The target was the Fe-S assembly protein IscX from Planctomycetota: MTDTFHWLDVQRIAEELNDTHPDLDPLHVNFVDLKNMVMNLEGFEEQPGHPVNERILEAIQQHWIEERDG

The starting antibody Fv, numbered sequentially along each chain, was: VH: EVQLLESGGGLVQPGGSLRLSCAASGFILEDNLMSWVRQAPGKGLEWVSSIIGTYANTYYADSVKGRFTISRDNSKNTLYLQMNSLRAEDTAVYYCARISLGDDDSDDGLDVWGQGTTVTVSS VL: QAVLTQPASLSASPGASASLTCTLRSGFSVDDRAVYWYQQKPGSPPQYLLRYGSDSDKQQGSGVPSRFSGSKDASANAGILLISGLQSEDEADYYCMIDHGLRDVFGGGTKLTVL

A model of the two together, with the target as the first chain:
Amino acid sequence: MTDTFHWLDVQRIAEELNDTHPDLDPLHVNFVDLKNMVMNLEGFEEQPGHPVNERILEAIQQHWIEERDG
Amino acid sequence: EVQLLESGGGLVQPGGSLRLSCAASGFILEDNLMSWVRQAPGKGLEWVSSIIGTYANTYYADSVKGRFTISRDNSKNTLYLQMNSLRAEDTAVYYCARISLGDDDSDDGLDVWGQGTTVTVSS
Amino acid sequence: QAVLTQPASLSASPGASASLTCTLRSGFSVDDRAVYWYQQKPGSPPQYLLRYGSDSDKQQGSGVPSRFSGSKDASANAGILLISGLQSEDEADYYCMIDHGLRDVFGGGTKLTVL
Repeated sequence: MTDTFHWLDVQRIAEELNDTHPDLDPLHVNFVDLKNMVMNLEGFEEQPGHPVNERILEAIQQHWIEERDG
Repeated sequence: EVQLLESGGGLVQPGGSLRLSCAASGFILEDNLMSWVRQAPGKGLEWVSSIIGTYANTYYADSVKGRFTISRDNSKNTLYLQMNSLRAEDTAVYYCARISLGDDDSDDGLDVWGQGTTVTVSS
Repeated sequence: QAVLTQPASLSASPGASASLTCTLRSGFSVDDRAVYWYQQKPGSPPQYLLRYGSDSDKQQGSGVPSRFSGSKDASANAGILLISGLQSEDEADYYCMIDHGLRDVFGGGTKLTVL
């Protein structure tokens, strides 16, 4: 069974970013690049009605920082 | 119509437990950020807890962390707040509210609120 | 240390304008985030009014009259809700809010009285 996730799954996204980009500092990734990086994650699928916005991207970044520190 | 209806409030003694429910109609809970916000008598609004996403990521105010649990039953389209170890300062009207994160027409503020359910913690 | 500070009350005459402020604590910058505004009348739940991030990133809540508008004063580190053409029905409590990582923070609220 394929495991998929979308924009609202902010912690899952952060875990995948941390796993696939272990050398990147989340604070040095701007939101344009962050959006593109998320869209390229294996298992990520956009869903109708779930557009990304700054609130969601900020949450992803904060969770990614937490994943890096924890 | 999009509606939220809270229930489960009442009078409870300190140290007691209570479970609040919020039935949603006109939209799917899982597709939205859902929150509990409370208001003590004569006081302002205080965010309590939120839940988002397929994997049910949850967030809590420091004042309730460890005592309250937000959850949802997607098959009933219902949000819950399990409140344990209740204290007098938990006395408030509890609202459930939606942040619409959806299509081009949506805002991302708390755009739909229920009428609230009252919790009174008193000996 | 409250994250958001609002004056407890404000009075203004019908037809005038009211400017409601929401000041962010040191450590938060108003330039980095949108400020959300809610209106609450006695006995009712709050209602969403608008958010203001910038002139190019703002949104009016559904059915909210255009005489309600948002702005920011960066030098004061504050969000501002402007209500022009005040009507008696605008008498209410007004709350500002910011989001920080899906953890919402409300101000203490301002009671607006329309004389």

Nothing was measured experimentally; all structures and effects on binding were computed.

The first variant combined heavy L101F with light G101T, and the modelled interface improved. The starting design had no reliable pose, whereas heavy F101 now lay against target L8, P51 and I56. Light T101 contacted target E58 and Q62, with a hydrogen bond from its backbone to E58. An aromatic ring plausibly suited the nonpolar patch, although neither mutation was tested alone. This variant became the parent, the design on which further mutations were made and judged.

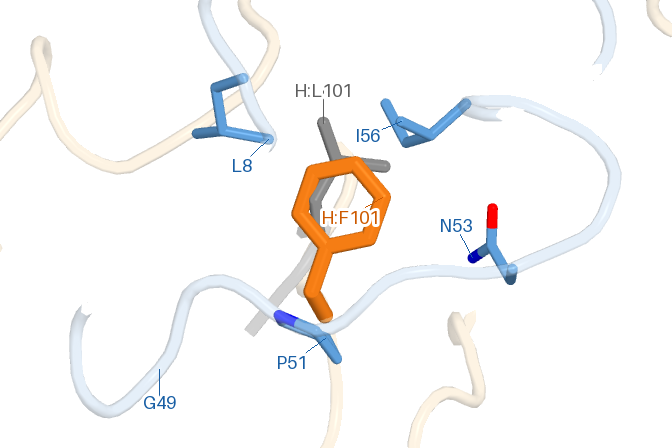
Heavy L101F near target L8, P51 and I56, with the old side chain gray, the new one orange and target residues blue. Only one of the repeated predictions is pictured each time, with dashes for its possible hydrogen bonds; the text follows the consensus of the predictions, so the two can differ.

With heavy D31H and N32W, predicted affinity fell. In the parent, heavy D31 hydrogen-bonded to target H50, and heavy N32 grazed target L8. The variant could not be placed reliably, so a lost hydrogen bond and crowding by tryptophan remained conjectures.

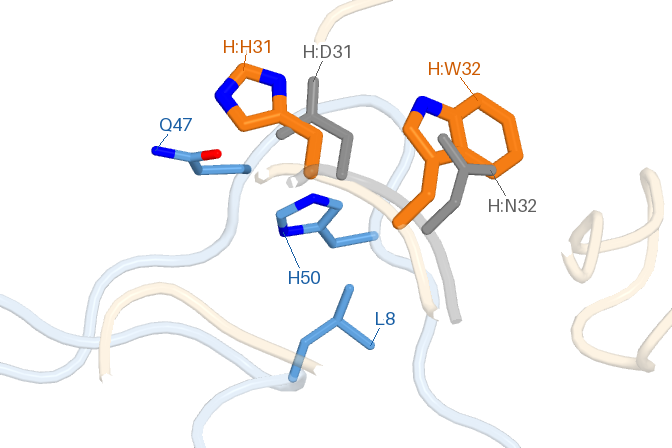
Heavy D31H and N32W near target L8, Q47 and H50.

Heavy T54I and F101P made the modelled interface deteriorate sharply, leaving no dependable pose. Heavy T54 had hydrogen-bonded to target H6 and D9, and isoleucine lacks its hydroxyl. Proline removed the ring that had covered target L8, P51 and I56, and may also have distorted CDR-H3.

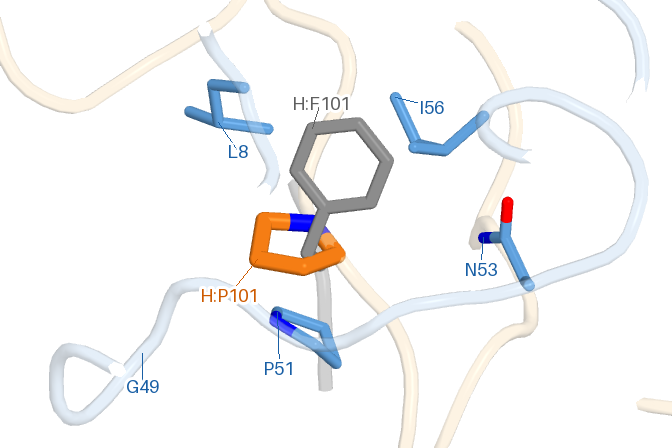
Heavy F101P, laid onto the parent's pose, near target L8, P51 and I56.

Predicted affinity fell for light V35T, D99E, T101H and D104E. Light D99 and D104 had both formed salt bridges with target R55, light T101 had contacted target E58 and Q62, and light V35 had no lasting contact. Glutamate preserves charge but reaches farther, which may have disturbed the pairing with the arginine, though the new pose was too uncertain to tell.

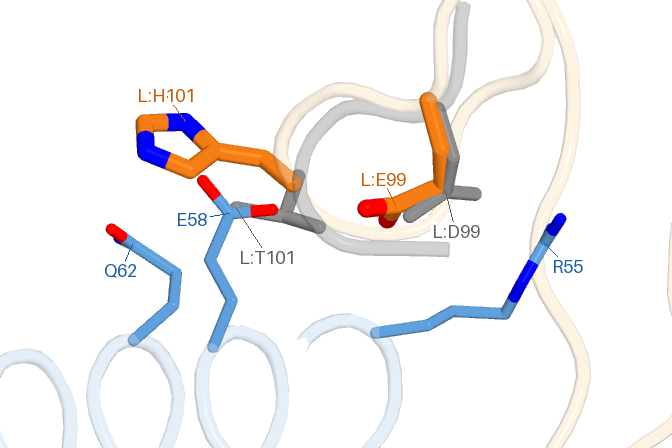
Light D99E and T101H, laid onto the parent's pose, near target R55, E58 and Q62.

When heavy E30D, D31S, Y55K and G102S were combined, the modelled interface deteriorated and the pose became uncertain. Heavy Y55 had rested against target D9 and R12, hydrogen-bonding to R12 and the target T4 backbone. Lysine would remove that ring and bring positive charge near the arginine. The heavy D31 bond to target H50 was also at stake, while the other two positions had only glancing contacts.

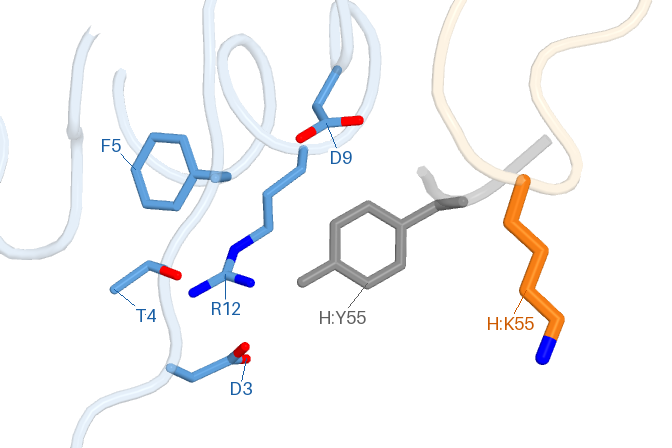
Heavy Y55K, laid onto the parent's pose, near target T4, D9 and R12.

Heavy Y59H and D105S, together with light D99W and T101H, lowered predicted affinity. In the parent, heavy Y59 hydrogen-bonded to target H63 and heavy D105 lay against target P51. Tryptophan could not reproduce the light D99 salt bridge to target R55, but without a settled pose the cause remained open.

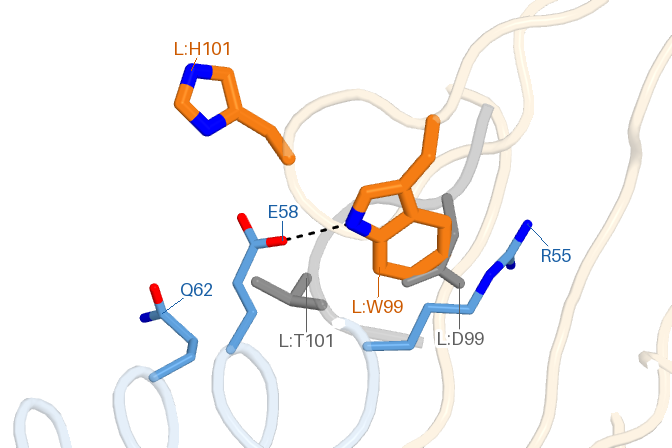
Light D99W and T101H near target R55, E58 and Q62.

Predicted affinity rose with heavy I99T and S100Y, and both were carried forward. Heavy T99 only brushed target R55, as isoleucine had, while heavy Y100 reached the edge of target G49, where serine had made no stable contact. These marginal contacts did not explain the gain.

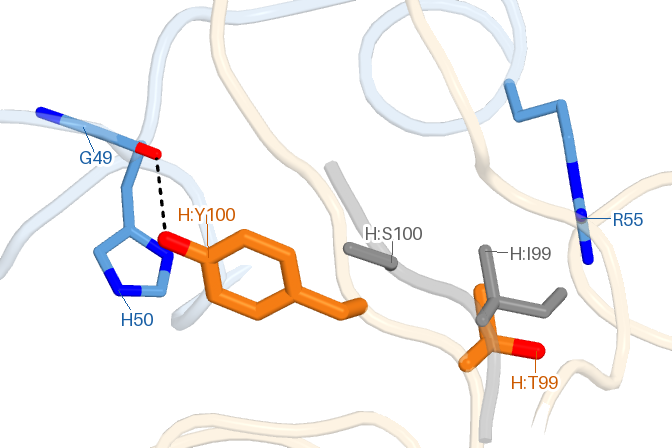
Heavy I99T and S100Y near target G49, H50 and R55.

The modelled interface deteriorated with heavy Y100D and D107Y plus light V35I and T101V. Light V101 contacted target E58, A59 and Q62 but lacked the parent's backbone hydrogen bond to E58, and the salt bridge from light R33 to E58 also disappeared. The other mutated residues had no persistent target contact. Weaker polar pairing around target E58 was one possible cause.

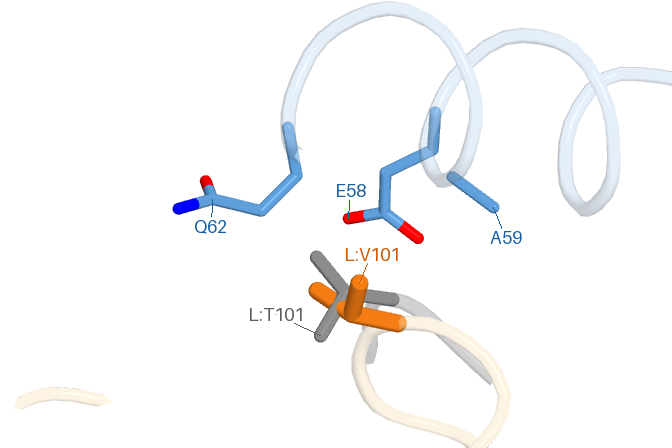
Light T101V near target E58, A59 and Q62.

Heavy Y55W with light D104Q produced a steep fall in predicted affinity. Tryptophan kept the bond to the target T4 backbone and added contact with target F5 and a backbone bond to target D9, but lost the hydrogen bond to target R12. Neutral light Q104 gave up the salt bridge to target R55. Elsewhere, heavy T54 lost its bond to target H6, and light R33 its bridge to target E58. The new contacts apparently could not offset these polar losses.

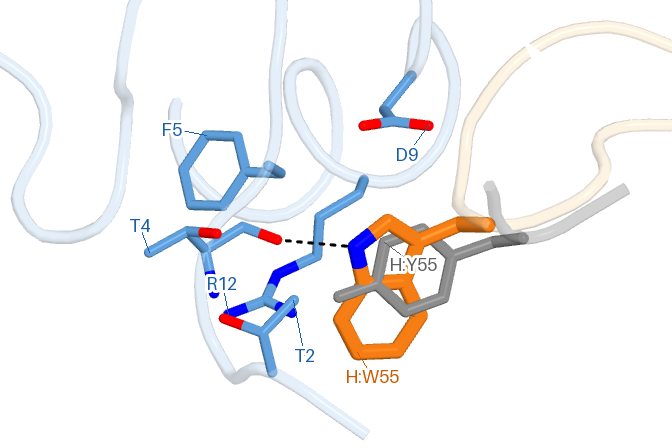
Heavy Y55W near target T4, F5, D9 and R12.

After heavy N57Y and light Y36E, the modelled interface deteriorated markedly, and no clear pose emerged. Heavy N57 had sat against target Q11 and hydrogen-bonded to its backbone, an arrangement that a bulky ring might not allow. Light Y36 had only skimmed target R55, and offering that arginine another acid did not rescue the variant.

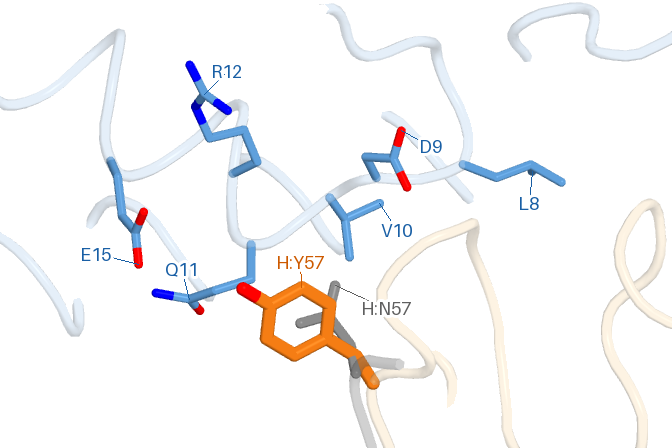
Heavy N57Y near target V10, Q11 and R12.

Predicted affinity fell substantially with heavy F101Y and D103G. Heavy Y101 retained the parent's contacts with target L8, N53 and I56 and gained a backbone hydrogen bond to target H50. Heavy G103 bonded backbone to backbone with target G49, which aspartate had merely grazed. The contacts did not account for the loss; burial of a hydroxyl or a more flexible loop might have contributed.

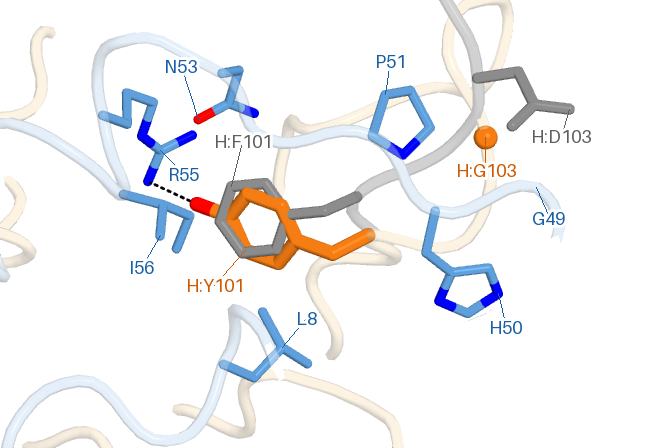
Heavy F101Y and D103G near target L8, G49, H50, N53 and I56.

Heavy I52L, Y59M, F101L and G102E caused the modelled interface to deteriorate severely. The pose was unresolved, but the mutations reshaped heavy I52 and F101, both in contact with target L8, and removed the heavy Y59 hydroxyl that suited target H63. They also put a charged side chain where glycine had approached target G49 and P51. Any of these changes could have mattered.

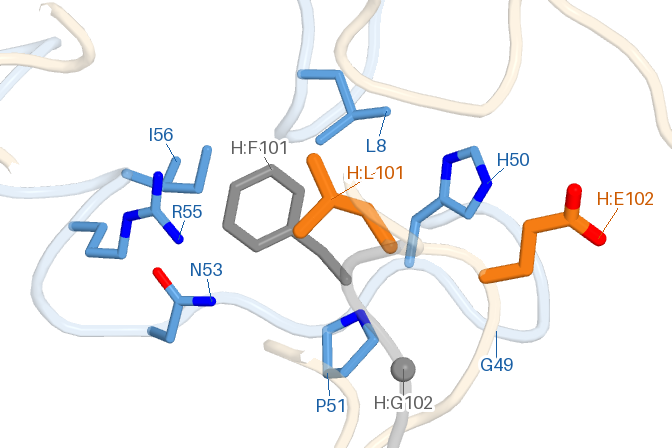
Heavy F101L and G102E near target L8, G49, P51 and I56.

Pairing heavy Y100A with light R33N brought a large fall in predicted affinity. Alanine lost the faint contact with target G49. Asparagine, shorter than arginine and uncharged, lost the salt bridge to target E58, and the light T101 backbone bond to E58 went too. The effects of the two sites could not be separated.

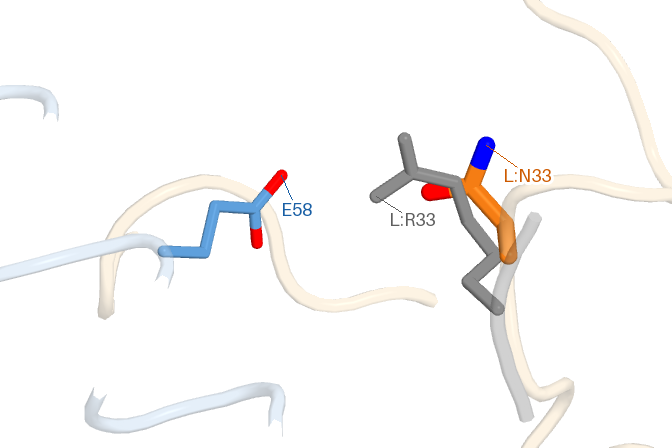
Light R33N near target E58.

With heavy Y100L and light T101N, the modelled interface deteriorated greatly. Leucine made no lasting target contact, and light N101 kept target Q62 but lost both packing and the backbone bond to target E58. Every replacement of heavy Y100 had now accompanied a loss, suggesting that it mattered more than its slight contact implied, although it was never changed alone.

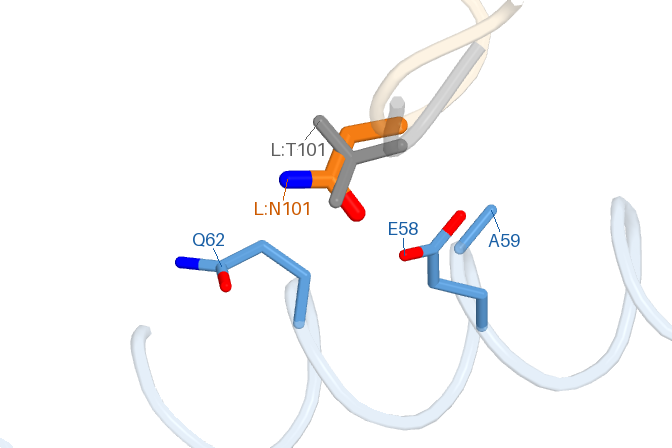
Light T101N near target E58, A59 and Q62.

Heavy N57D and light D31G raised predicted affinity and entered the parent. Heavy D57 preserved the contacts with target Q11 and added a hydrogen bond to the target V10 backbone. A compact carboxylate can accept bonds from neighbouring backbone amides, which may explain the gain. Light position 31 had no persistent contact before or after, though an indirect effect remained possible.

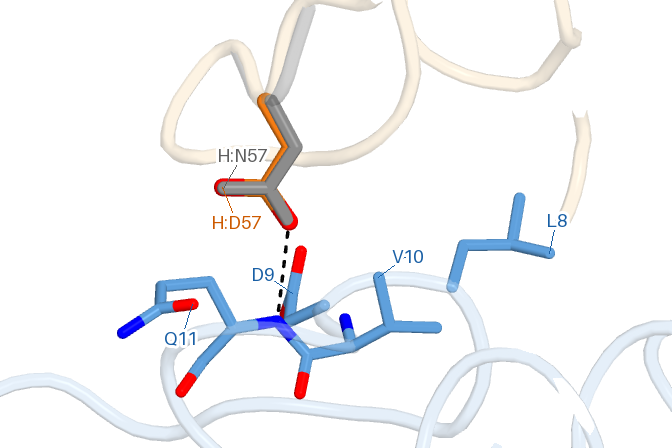
Heavy N57D near target V10 and Q11.

The modelled interface improved with heavy L29I and T54S plus light V35I and H100Q, and all were retained. Heavy S54 kept the backbone bond to target D9, while its hydroxyl bonded to target H6 instead of D9, and heavy D57 gained packing against target V10. The other new residues made no stable target contact. Meanwhile, light Y36 and T101 lost hydrogen bonds to target R55 and E58, respectively, and light D57 approached the like-charged target E54. A better fit of CDR-H2 may have outweighed these costs.

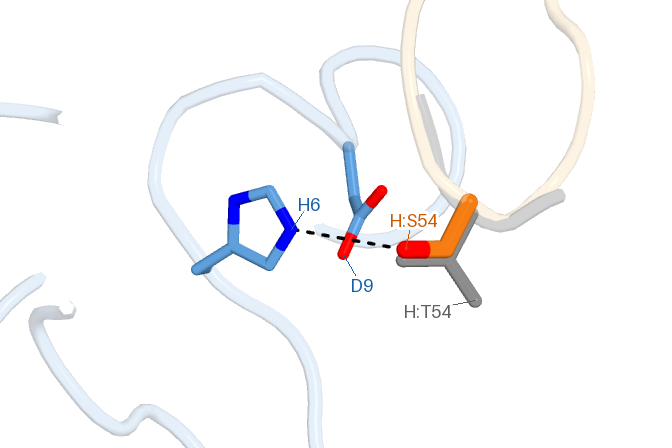
Heavy T54S near target H6 and D9.

On introducing heavy S54Y and light L102Y, predicted affinity fell steeply. Heavy Y54 kept the backbone bond to target D9 but lost the bond to target H6, and nearby heavy D57 lost its hold on target V10. Light Y102 still touched target A59 but traded target I56 for V10. The larger rings probably shifted loops that had fitted closely.

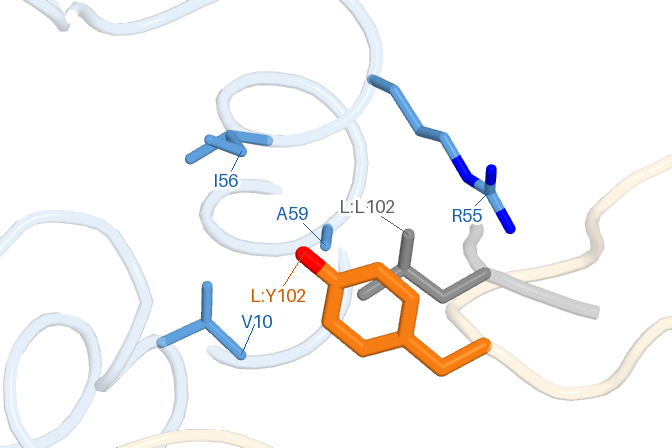
Light L102Y near target V10, I56 and A59.

The best design carried heavy L29I, T54S, N57D, I99T, S100Y and L101F with light D31G, V35I, H100Q and G101T. It had a confidently modelled interface and a predicted affinity far above that of the start: VH: EVQLLESGGGLVQPGGSLRLSCAASGFIIEDNLMSWVRQAPGKGLEWVSSIIGSYADTYYADSVKGRFTISRDNSKNTLYLQMNSLRAEDTAVYYCARTYFGDDDSDDGLDVWGQGTTVTVSS VL: QAVLTQPASLSASPGASASLTCTLRSGFSVGDRAIYWYQQKPGSPPQYLLRYGSDSDKQQGSGVPSRFSGSKDASANAGILLISGLQSEDEADYYCMIDQTLRDVFGGGTKLTVL

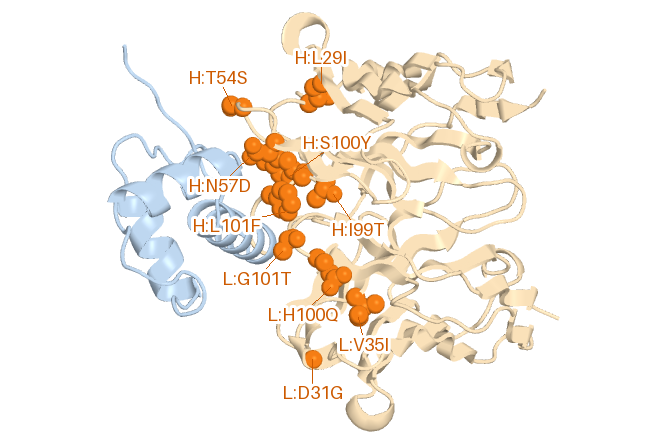
The whole complex, with the target pale blue, the binder pale orange and side chains differing from the start as orange spheres.

Overall, the predictions favored a nonpolar centre surrounded by closely fitted polar contacts, although all mutations were tested in groups. Heavy F101 and I52 and light L102 together covered target L8, I56 and A59. In CDR-H2, the preferred residues were a small hydroxyl at heavy 54 for target H6 and D9, aspartate at heavy 57 for the target V10 and Q11 backbone, and tyrosines at heavy 55 and 59 for target R12 and H63. In the best design, heavy Y100 bonded to the target G49 backbone and heavy D108 to target N53 and R55. Short acids at light 99 and 104 paired with target R55, and threonine at light 101 fitted against target E58 and Q62.

The predictions disfavored variants that put bulky residues at heavy 54 or 57 or light 102, replaced the aromatics at heavy 55, 59, 100 or 101, altered the aspartates facing target R55, or exchanged light R33 or T101 near target E58.